Engineer: The nanobody covers a helix and the neighboring strands of an SgcJ/EcaC family oxidoreductase from Streptomyces phaeochromogenes.

Target: MGSAGSALPQLKRLIQRQADAWNRGDGTAFANTYAEDAEFITFDGTHLRGRPEMARNFQIYFDHYTKGTRLVFTKVPVTLRYPTPTTAVMITNGCVANPGEPECRPDSHSVQTYVAAHRERGWELVSFQNTRVQNLLPPPRT

Starting binder: QVQLVESGGGLVQAGGSLRLSCAASGSDLSRNTIGWYRQAPGKQRELVAAILGISKRFYADSVKGRFTLSRDNAKNTVYLQMNSLKPEDTAVYYCNVLKRNEYWGQGTQVTVSS

Predicted complex (target, then binder):
Amino acid sequence: MGSAGSALPQLKRLIQRQADAWNRGDGTAFANTYAEDAEFITFDGTHLRGRPEMARNFQIYFDHYTKGTRLVFTKVPVTLRYPTPTTAVMITNGCVANPGEPECRPDSHSVQTYVAAHRERGWELVSFQNTRVQNLLPPPRT
Amino acid sequence: QVQLVESGGGLVQAGGSLRLSCAASGSDLSRNTIGWYRQAPGKQRELVAAILGISKRFYADSVKGRFTLSRDNAKNTVYLQMNSLKPEDTAVYYCNVLKRNEYWGQGTQVTVSS
Repeated sequence: MGSAGSALPQLKRLIQRQADAWNRGDGTAFANTYAEDAEFITFDGTHLRGRPEMARNFQIYFDHYTKGTRLVFTKVPVTLRYPTPTTAVMITNGCVANPGEPECRPDSHSVQTYVAAHRERGWELVSFQNTRVQNLLPPPRT
Repeated sequence: QVQLVESGGGLVQAGGSLRLSCAASGSDLSRNTIGWYRQAPGKQRELVAAILGISKRFYADSVKGRFTLSRDNAKNTVYLQMNSLKPEDTAVYYCNVLKRNEYWGQGTQVTVSS
């Protein structure tokens, strides 16, 4: 939008910068792809509020949990809608690959919701939520 | 404001156990990254263990299998159970929480004697 229909190129650049930051383990760079006041929700419900909190938490996460992995977006976008001329909602698909592996881990496939707002500096990501795809099989036998 | 108070430190013989507590006031910790750090005399403060947001846990290699994190959301408290303690675990232990600001407790001394 911003003048109509232009959000996708900027949103694609932002999420490419996110993948790049993830892949090199840079929490500040990852957080900088979001608005200062953004809200970030991880797949397990962890809720980070604002860029400084995101940067700090993602740095620990990259150093100690996701070290060496690659963030992969497999479909961008699944959906892109504009509820208002200055609001975009984008759904994507993604996954995580282990170090040195060409394919994603099967249990890492996920669906993302991004909310973006058009502001003074263009489109900014203001909200994010991640849901991992789960196979809801019957409970294990007891 | 957020305040963190560590407790549970003390003197213990090698092979013993201690449980550290990090109690918070002024903010709910249930969804935040909480870290335990330690600093021995003359050394840099180092991350020992952390709860990453809600569910993921990290342990430094030096403490894996000996230290265990838990969180009691009703008491707004995080625990570090330290078993099989060694003299090299002697340090001041600090907890922190990573919110919009970074908050630290005042620390609790752990001393492990031979």

What holds them together?

Analyst: All structures and binding effects here are predictions and may be mistaken. Numbering each chain sequentially, the binder's CDR1 (Thr33) and CDR3 (Leu98, Arg100, Glu102) meet the target helix around Arg56 and Asn57. CDR2 (Leu52 to Phe58) spans target Asp44, Thr46, His64 and Tyr65.

Engineer: Take the binder's isoleucine 54 to threonine, leucine 98 to phenylalanine and arginine 100 to tyrosine.

Analyst: That is computed to be strongly unfavorable, with no reliable placement. Packing on target Thr46 and Ile60 and a salt bridge to Glu36 are all at stake, so the cause is unclear.

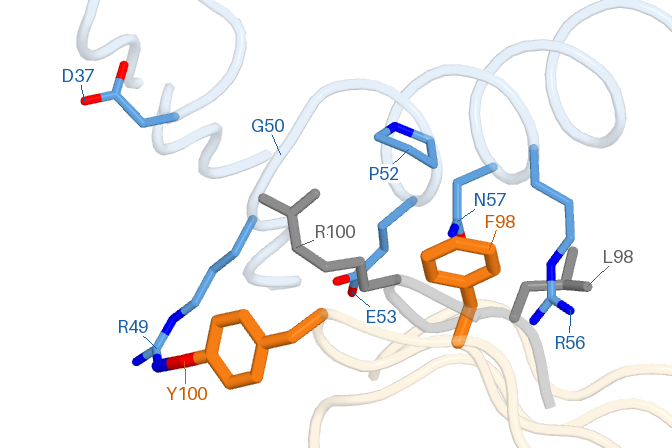
Leucine 98 to phenylalanine and arginine 100 to tyrosine near target Arg56 and Asn57, with old side chains gray, new ones orange and target residues blue. Only one of the repeated predictions is pictured each time, with dashes for its possible hydrogen bonds; some don't hold up in repeat predictions, and the text doesn't count them.

Engineer: Arginine 31 to threonine, phenylalanine 58 to asparagine, arginine 100 to phenylalanine?

Analyst: The mutant comes out far behind in the prediction, its position uncertain. It gives up the ring against target His64 and the charge pairing with Glu36.

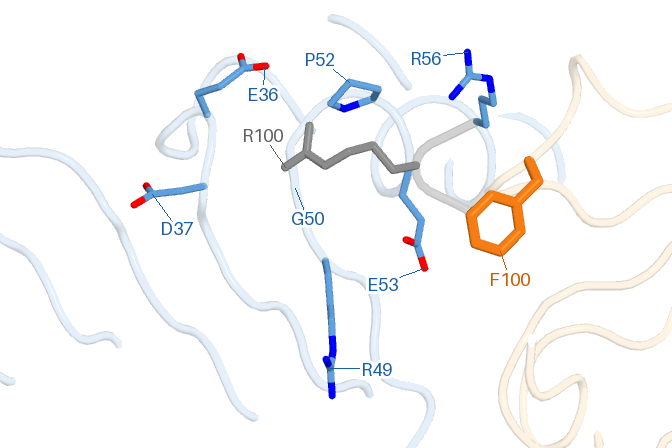
Arginine 100 to phenylalanine on the parent's pose, near target Glu36 and Arg56.

Engineer: Asparagine 32 to histidine, threonine 33 to leucine, asparagine 101 to phenylalanine?

Analyst: The calculation heavily disfavors them and finds no dependable pose. Leucine lacks threonine's hydroxyl, perhaps costing the hydrogen bond to target Asn57.

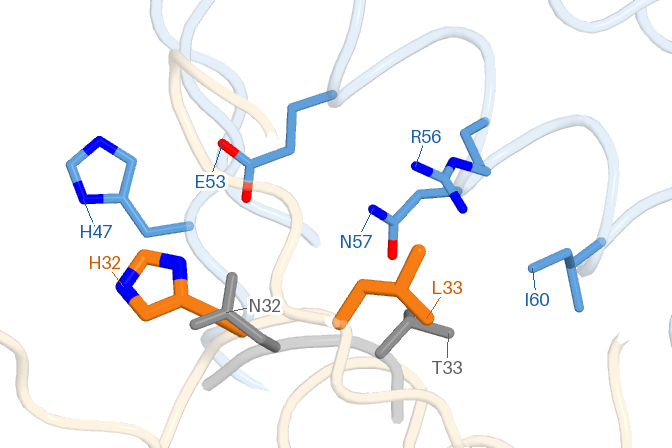
Threonine 33 to leucine and asparagine 32 to histidine near target Glu53 and Asn57.

Engineer: Asparagine 32 to isoleucine, glycine 53 to aspartate, asparagine 101 to arginine?

Analyst: The modelled interface deteriorates sharply, leaving no settled arrangement. The original residues only brushed the target, though a side chain at 53 might crowd target Thr46.

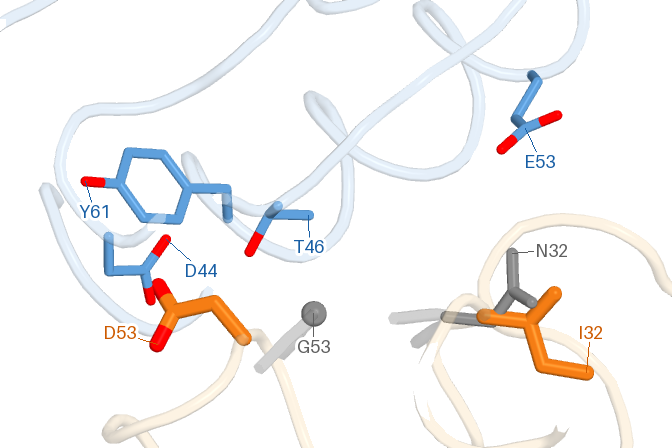
Glycine 53 to aspartate and asparagine 32 to isoleucine on the parent's pose, near target Thr46 and Glu53.

Engineer: Isoleucine 54 to arginine, lysine 99 to tyrosine, arginine 100 to isoleucine?

Analyst: This is computed to be very unfavorable. The residues meeting target Gly45, Thr46 and Glu36 change together, and no trustworthy pose shows which matters.

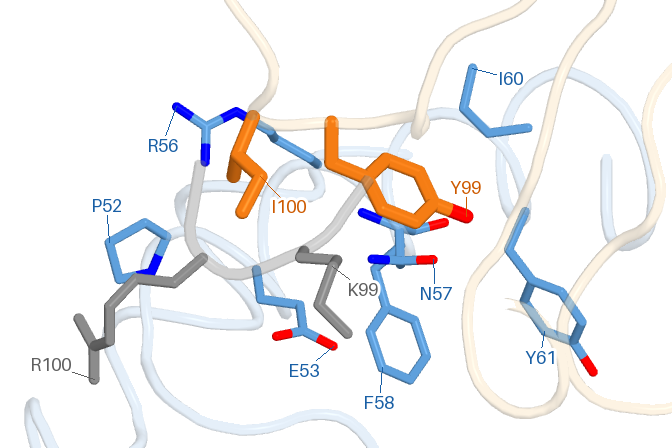
Arginine 100 to isoleucine and lysine 99 to tyrosine on the parent's pose, near target Glu53 and Arg56.

Engineer: Glycine 53 to threonine, isoleucine 54 to proline, arginine 100 to alanine?

Analyst: These fall far behind in the prediction, without a credible placement. Threonine and proline could stiffen CDR2 beside target Thr46, and alanine cannot pair with Glu36.

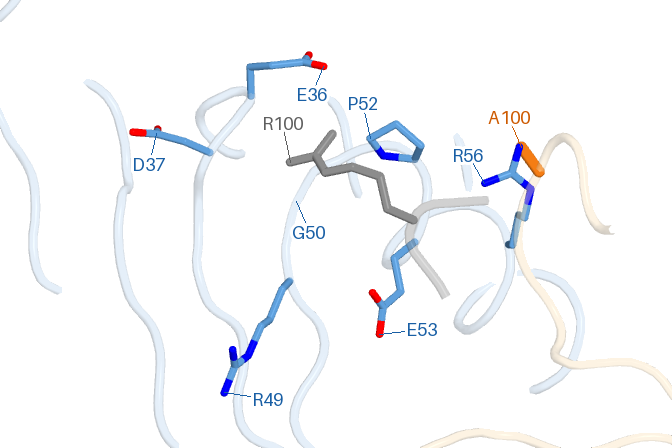
Arginine 100 to alanine on the parent's pose, near target Glu36 and Arg56.

Engineer: Asparagine 32 to tyrosine, serine 55 to arginine, lysine 99 to methionine?

Analyst: The calculation favors this mutant, which becomes the parent sequence. Tyr32 rests against target Glu53, which asparagine only grazed, and Met99 stays peripheral. The broad ring may compensate for position 55 losing its hydrogen bonds to target Asp44, and Leu98 its hold on Asn57.

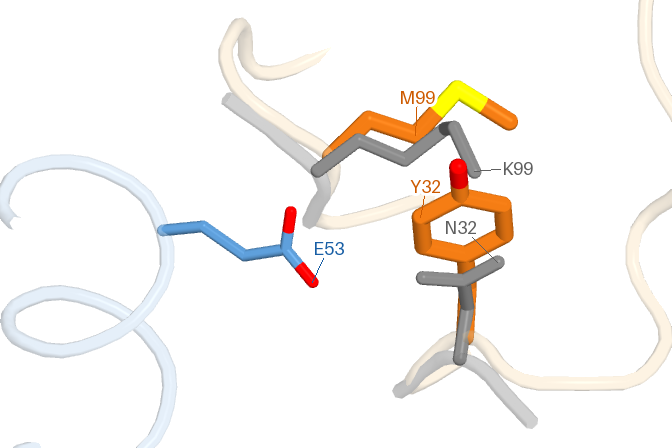
Lysine 99 to methionine and asparagine 32 to tyrosine beside target Glu53.

Engineer: Isoleucine 34 to valine, leucine 98 to isoleucine, glutamate 102 to aspartate?

Analyst: The modelled interface improves, and all three carry forward. Asp102 forms a salt bridge with target Arg56, which glutamate had come to merely skim, so the shorter acid may sit better. Ile98 keeps Arg56 and trades Ile60 for Glu53. Val34 makes no lasting contact, and binder Lys56 leaves target Phe43.

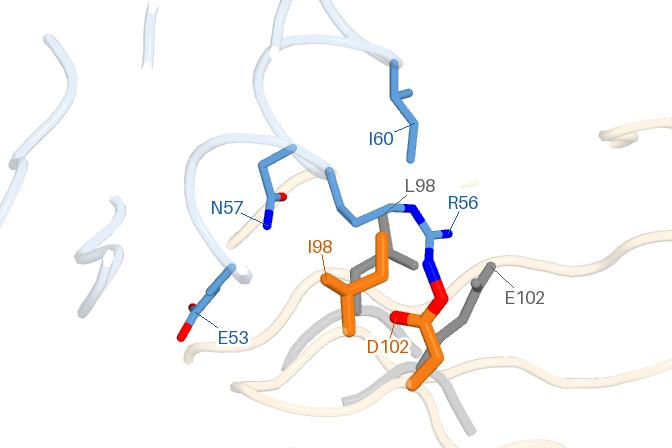
Leucine 98 to isoleucine and glutamate 102 to aspartate near target Glu53 and Arg56.

Engineer: Isoleucine 54 to glycine, arginine 57 to isoleucine, arginine 100 to asparagine?

Analyst: This comes out ahead in the prediction and is the new parent sequence. The mutated positions lose their bonds to target Thr46, Tyr65 and Glu36, so those are dispensable here. Binder Arg55 now lies against Gly45 and Thr46, and binder Asn96 hydrogen-bonds to target Arg56. Glycine may let CDR2 resettle.

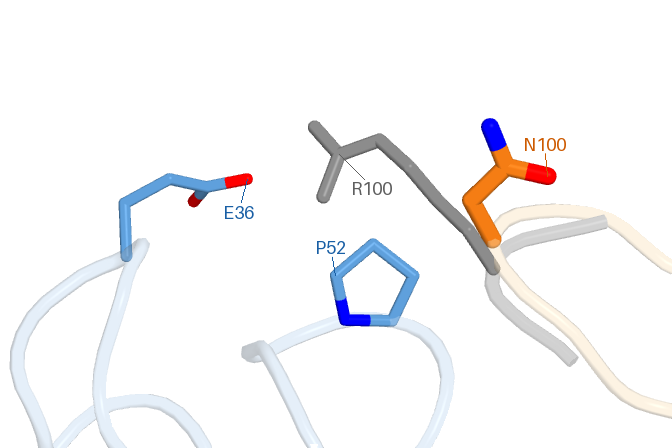
Arginine 100 to asparagine near target Glu36 and Pro52.

Engineer: Lysine 56 to glycine, phenylalanine 58 to tyrosine, isoleucine 98 to leucine?

Analyst: They are strongly disfavored by the calculation, and the pose becomes uncertain. Binder Lys56 and Phe58 both leaned on target Tyr65, and glycine offers no side chain to replace lysine's.

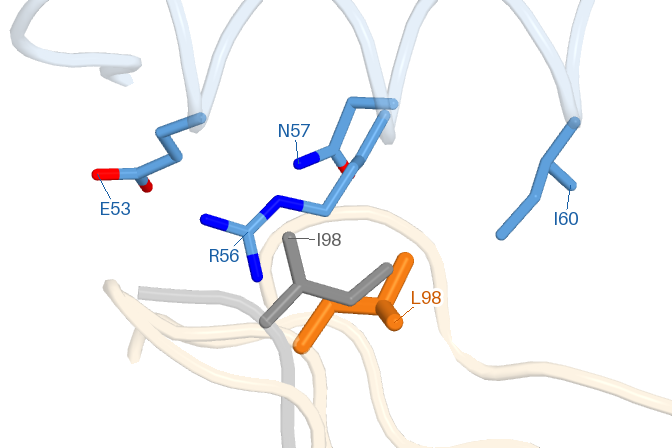
Isoleucine 98 to leucine near target Glu53 and Arg56.

Engineer: Arginine 31 to threonine, lysine 56 to isoleucine, isoleucine 98 to valine?

Analyst: The modelled interface deteriorates greatly. In the parent sequence, Arg31 pairs with target Glu53 and bonds to the His47 backbone. Threonine bonds to Arg49 instead. Ile56 shifts from target Tyr65 to Asp44, and Val98 loses Glu53.

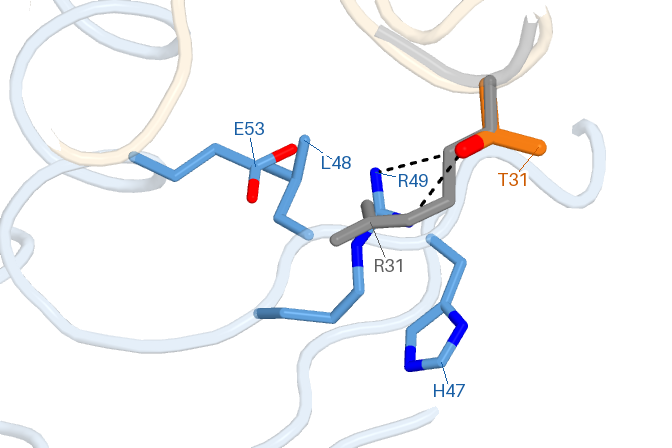
Arginine 31 to threonine near target His47, Arg49 and Glu53.

Engineer: Arginine 31 to threonine and isoleucine 98 to valine, now with asparagine 100 to serine?

Analyst: That is computed to be unfavorable, though less severely. Thr31 again forfeits the salt bridge, while Val98 retains target Glu53 and Ser100 only brushes Pro52. Keeping binder Lys56 may soften the loss, but position 100 differs too.

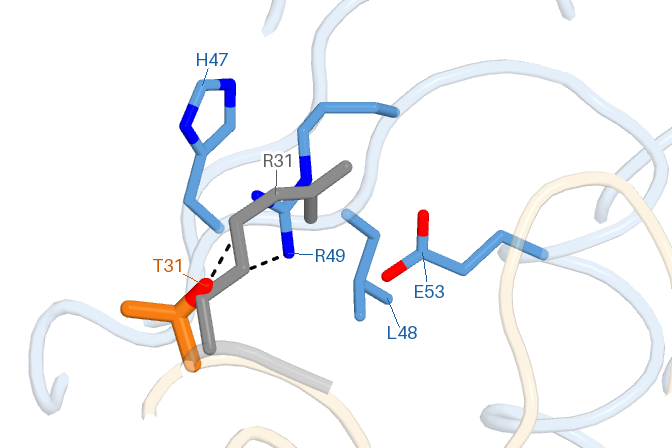
Arginine 31 to threonine beside target Arg49 and Glu53.

Engineer: Arginine 31 to leucine, glycine 53 to tyrosine, aspartate 102 to phenylalanine?

Analyst: The prediction puts this far behind, with no dependable placement. The charges pairing with target Glu53 and Arg56 are gone, and tyrosine may not fit near Thr46.

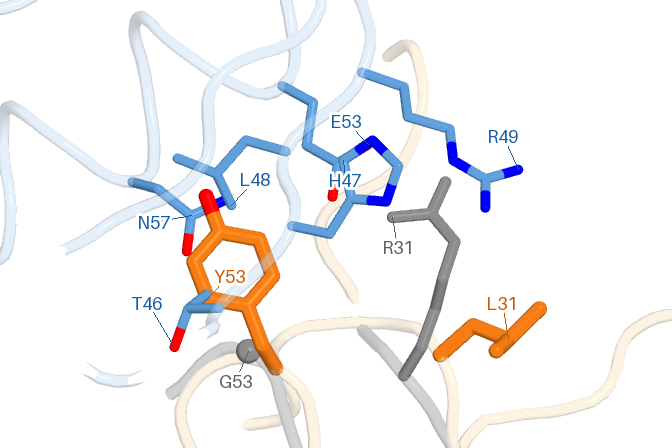
Arginine 31 to leucine and glycine 53 to tyrosine on the parent's pose, near target Thr46 and Glu53.

Engineer: Glycine 53 to leucine, lysine 56 to glycine, isoleucine 98 to arginine?

Analyst: The calculation heavily disfavors this mutant and cannot place it reliably. Crowding at 53, lost packing on target Tyr65 and a positive charge beside target Arg56 could each contribute.

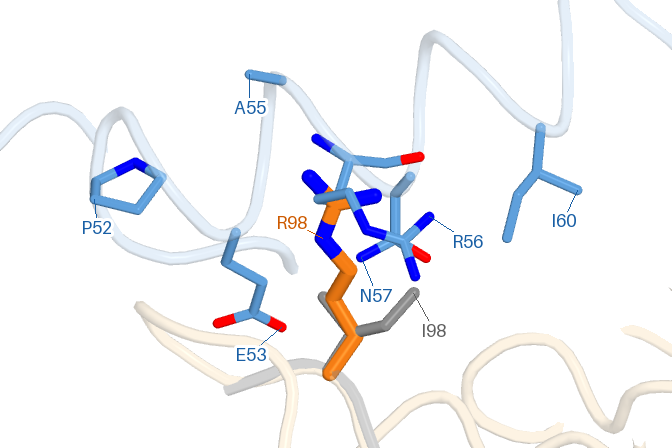
Isoleucine 98 to arginine on the parent's pose, near target Glu53 and Arg56.

Engineer: Tyrosine 32 to tryptophan, isoleucine 57 to asparagine, asparagine 100 to threonine?

Analyst: The modelled interface deteriorates markedly. The larger ring lies on target Arg49 instead of Glu53, which binder Thr33 takes up. Binder Arg31, Leu52 and Arg55 lose contacts with His47, Tyr65 and Thr46 respectively, suggesting a wider shift.

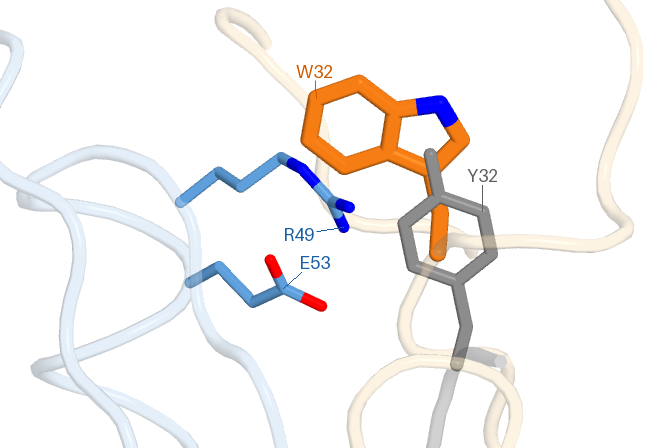
Tyrosine 32 to tryptophan near target Arg49 and Glu53.

Engineer: Leucine 52 to valine, arginine 55 to serine, asparagine 100 to aspartate?

Analyst: These come out behind in the prediction. Val52 only grazes target Tyr65, and Ser55 loses arginine's packing and its bond to the Gly45 backbone. Both may be too short, while Asp100 stays peripheral.

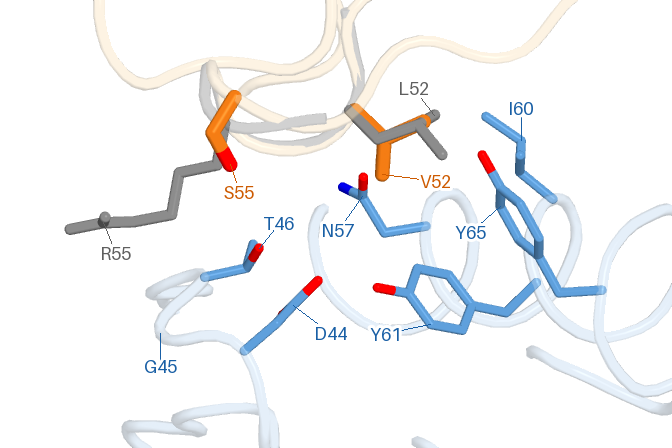
Leucine 52 to valine and arginine 55 to serine near target Gly45, Thr46 and Tyr65.

Engineer: Glycine 53 to serine, isoleucine 98 to threonine, asparagine 100 to glutamate?

Analyst: That is computed to be highly unfavorable. Thr98 gains a hydrogen bond to target Arg56 but leaves Glu53, while binder Asn96 loses its bond to Arg56 and Asp102 its packing there. Ser53 and Glu100 make only glancing contacts.

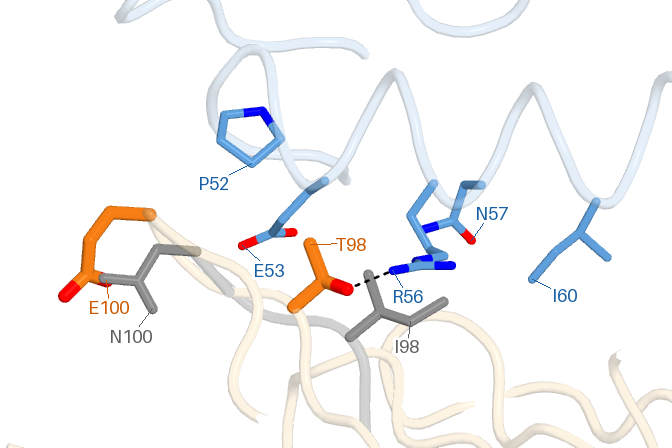
Isoleucine 98 to threonine and asparagine 100 to glutamate near target Pro52 and Arg56.

Engineer: Which design is best overall?

Analyst: The parent sequence that gained Gly54, Ile57 and Asn100. It comes out far ahead of the start in the prediction, with moderate confidence in its interface.

Final binder: QVQLVESGGGLVQAGGSLRLSCAASGSDLSRYTVGWYRQAPGKQRELVAAILGGRKIFYADSVKGRFTLSRDNAKNTVYLQMNSLKPEDTAVYYCNVIMNNDYWGQGTQVTVSS

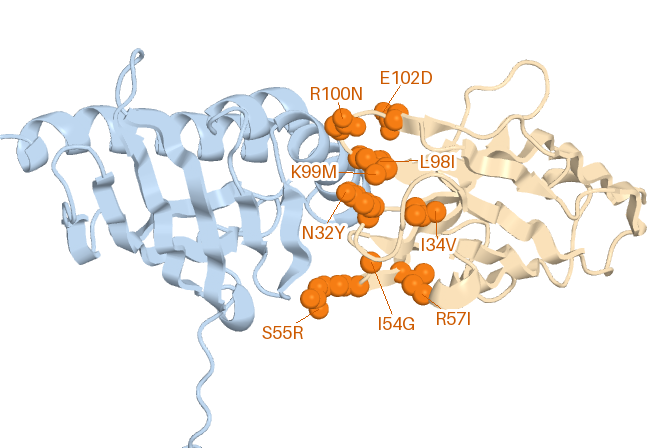
The final complex, target pale blue and binder pale orange, with side chains that differ from the start as orange spheres.

Engineer: What does this target want?

Analyst: The predictions favor complementary charges flanked by packing along the helix: binder Arg31 and Tyr32 at target Glu53, Asp102 and Asn96 at target Arg56, and hydrophobic Ile98 across both. Binder Thr33 supplies a hydrogen bond to target Asn57. In CDR2, they favor a long Arg55 over target Gly45 and Thr46, with Leu52, Lys56 and Phe58 around Tyr65.

They disfavor any tested side chain at binder position 53, removing those paired charges, shortening the residues on Tyr65 and enlarging Tyr32. Every mutation came with others, so each individual preference remains an inference.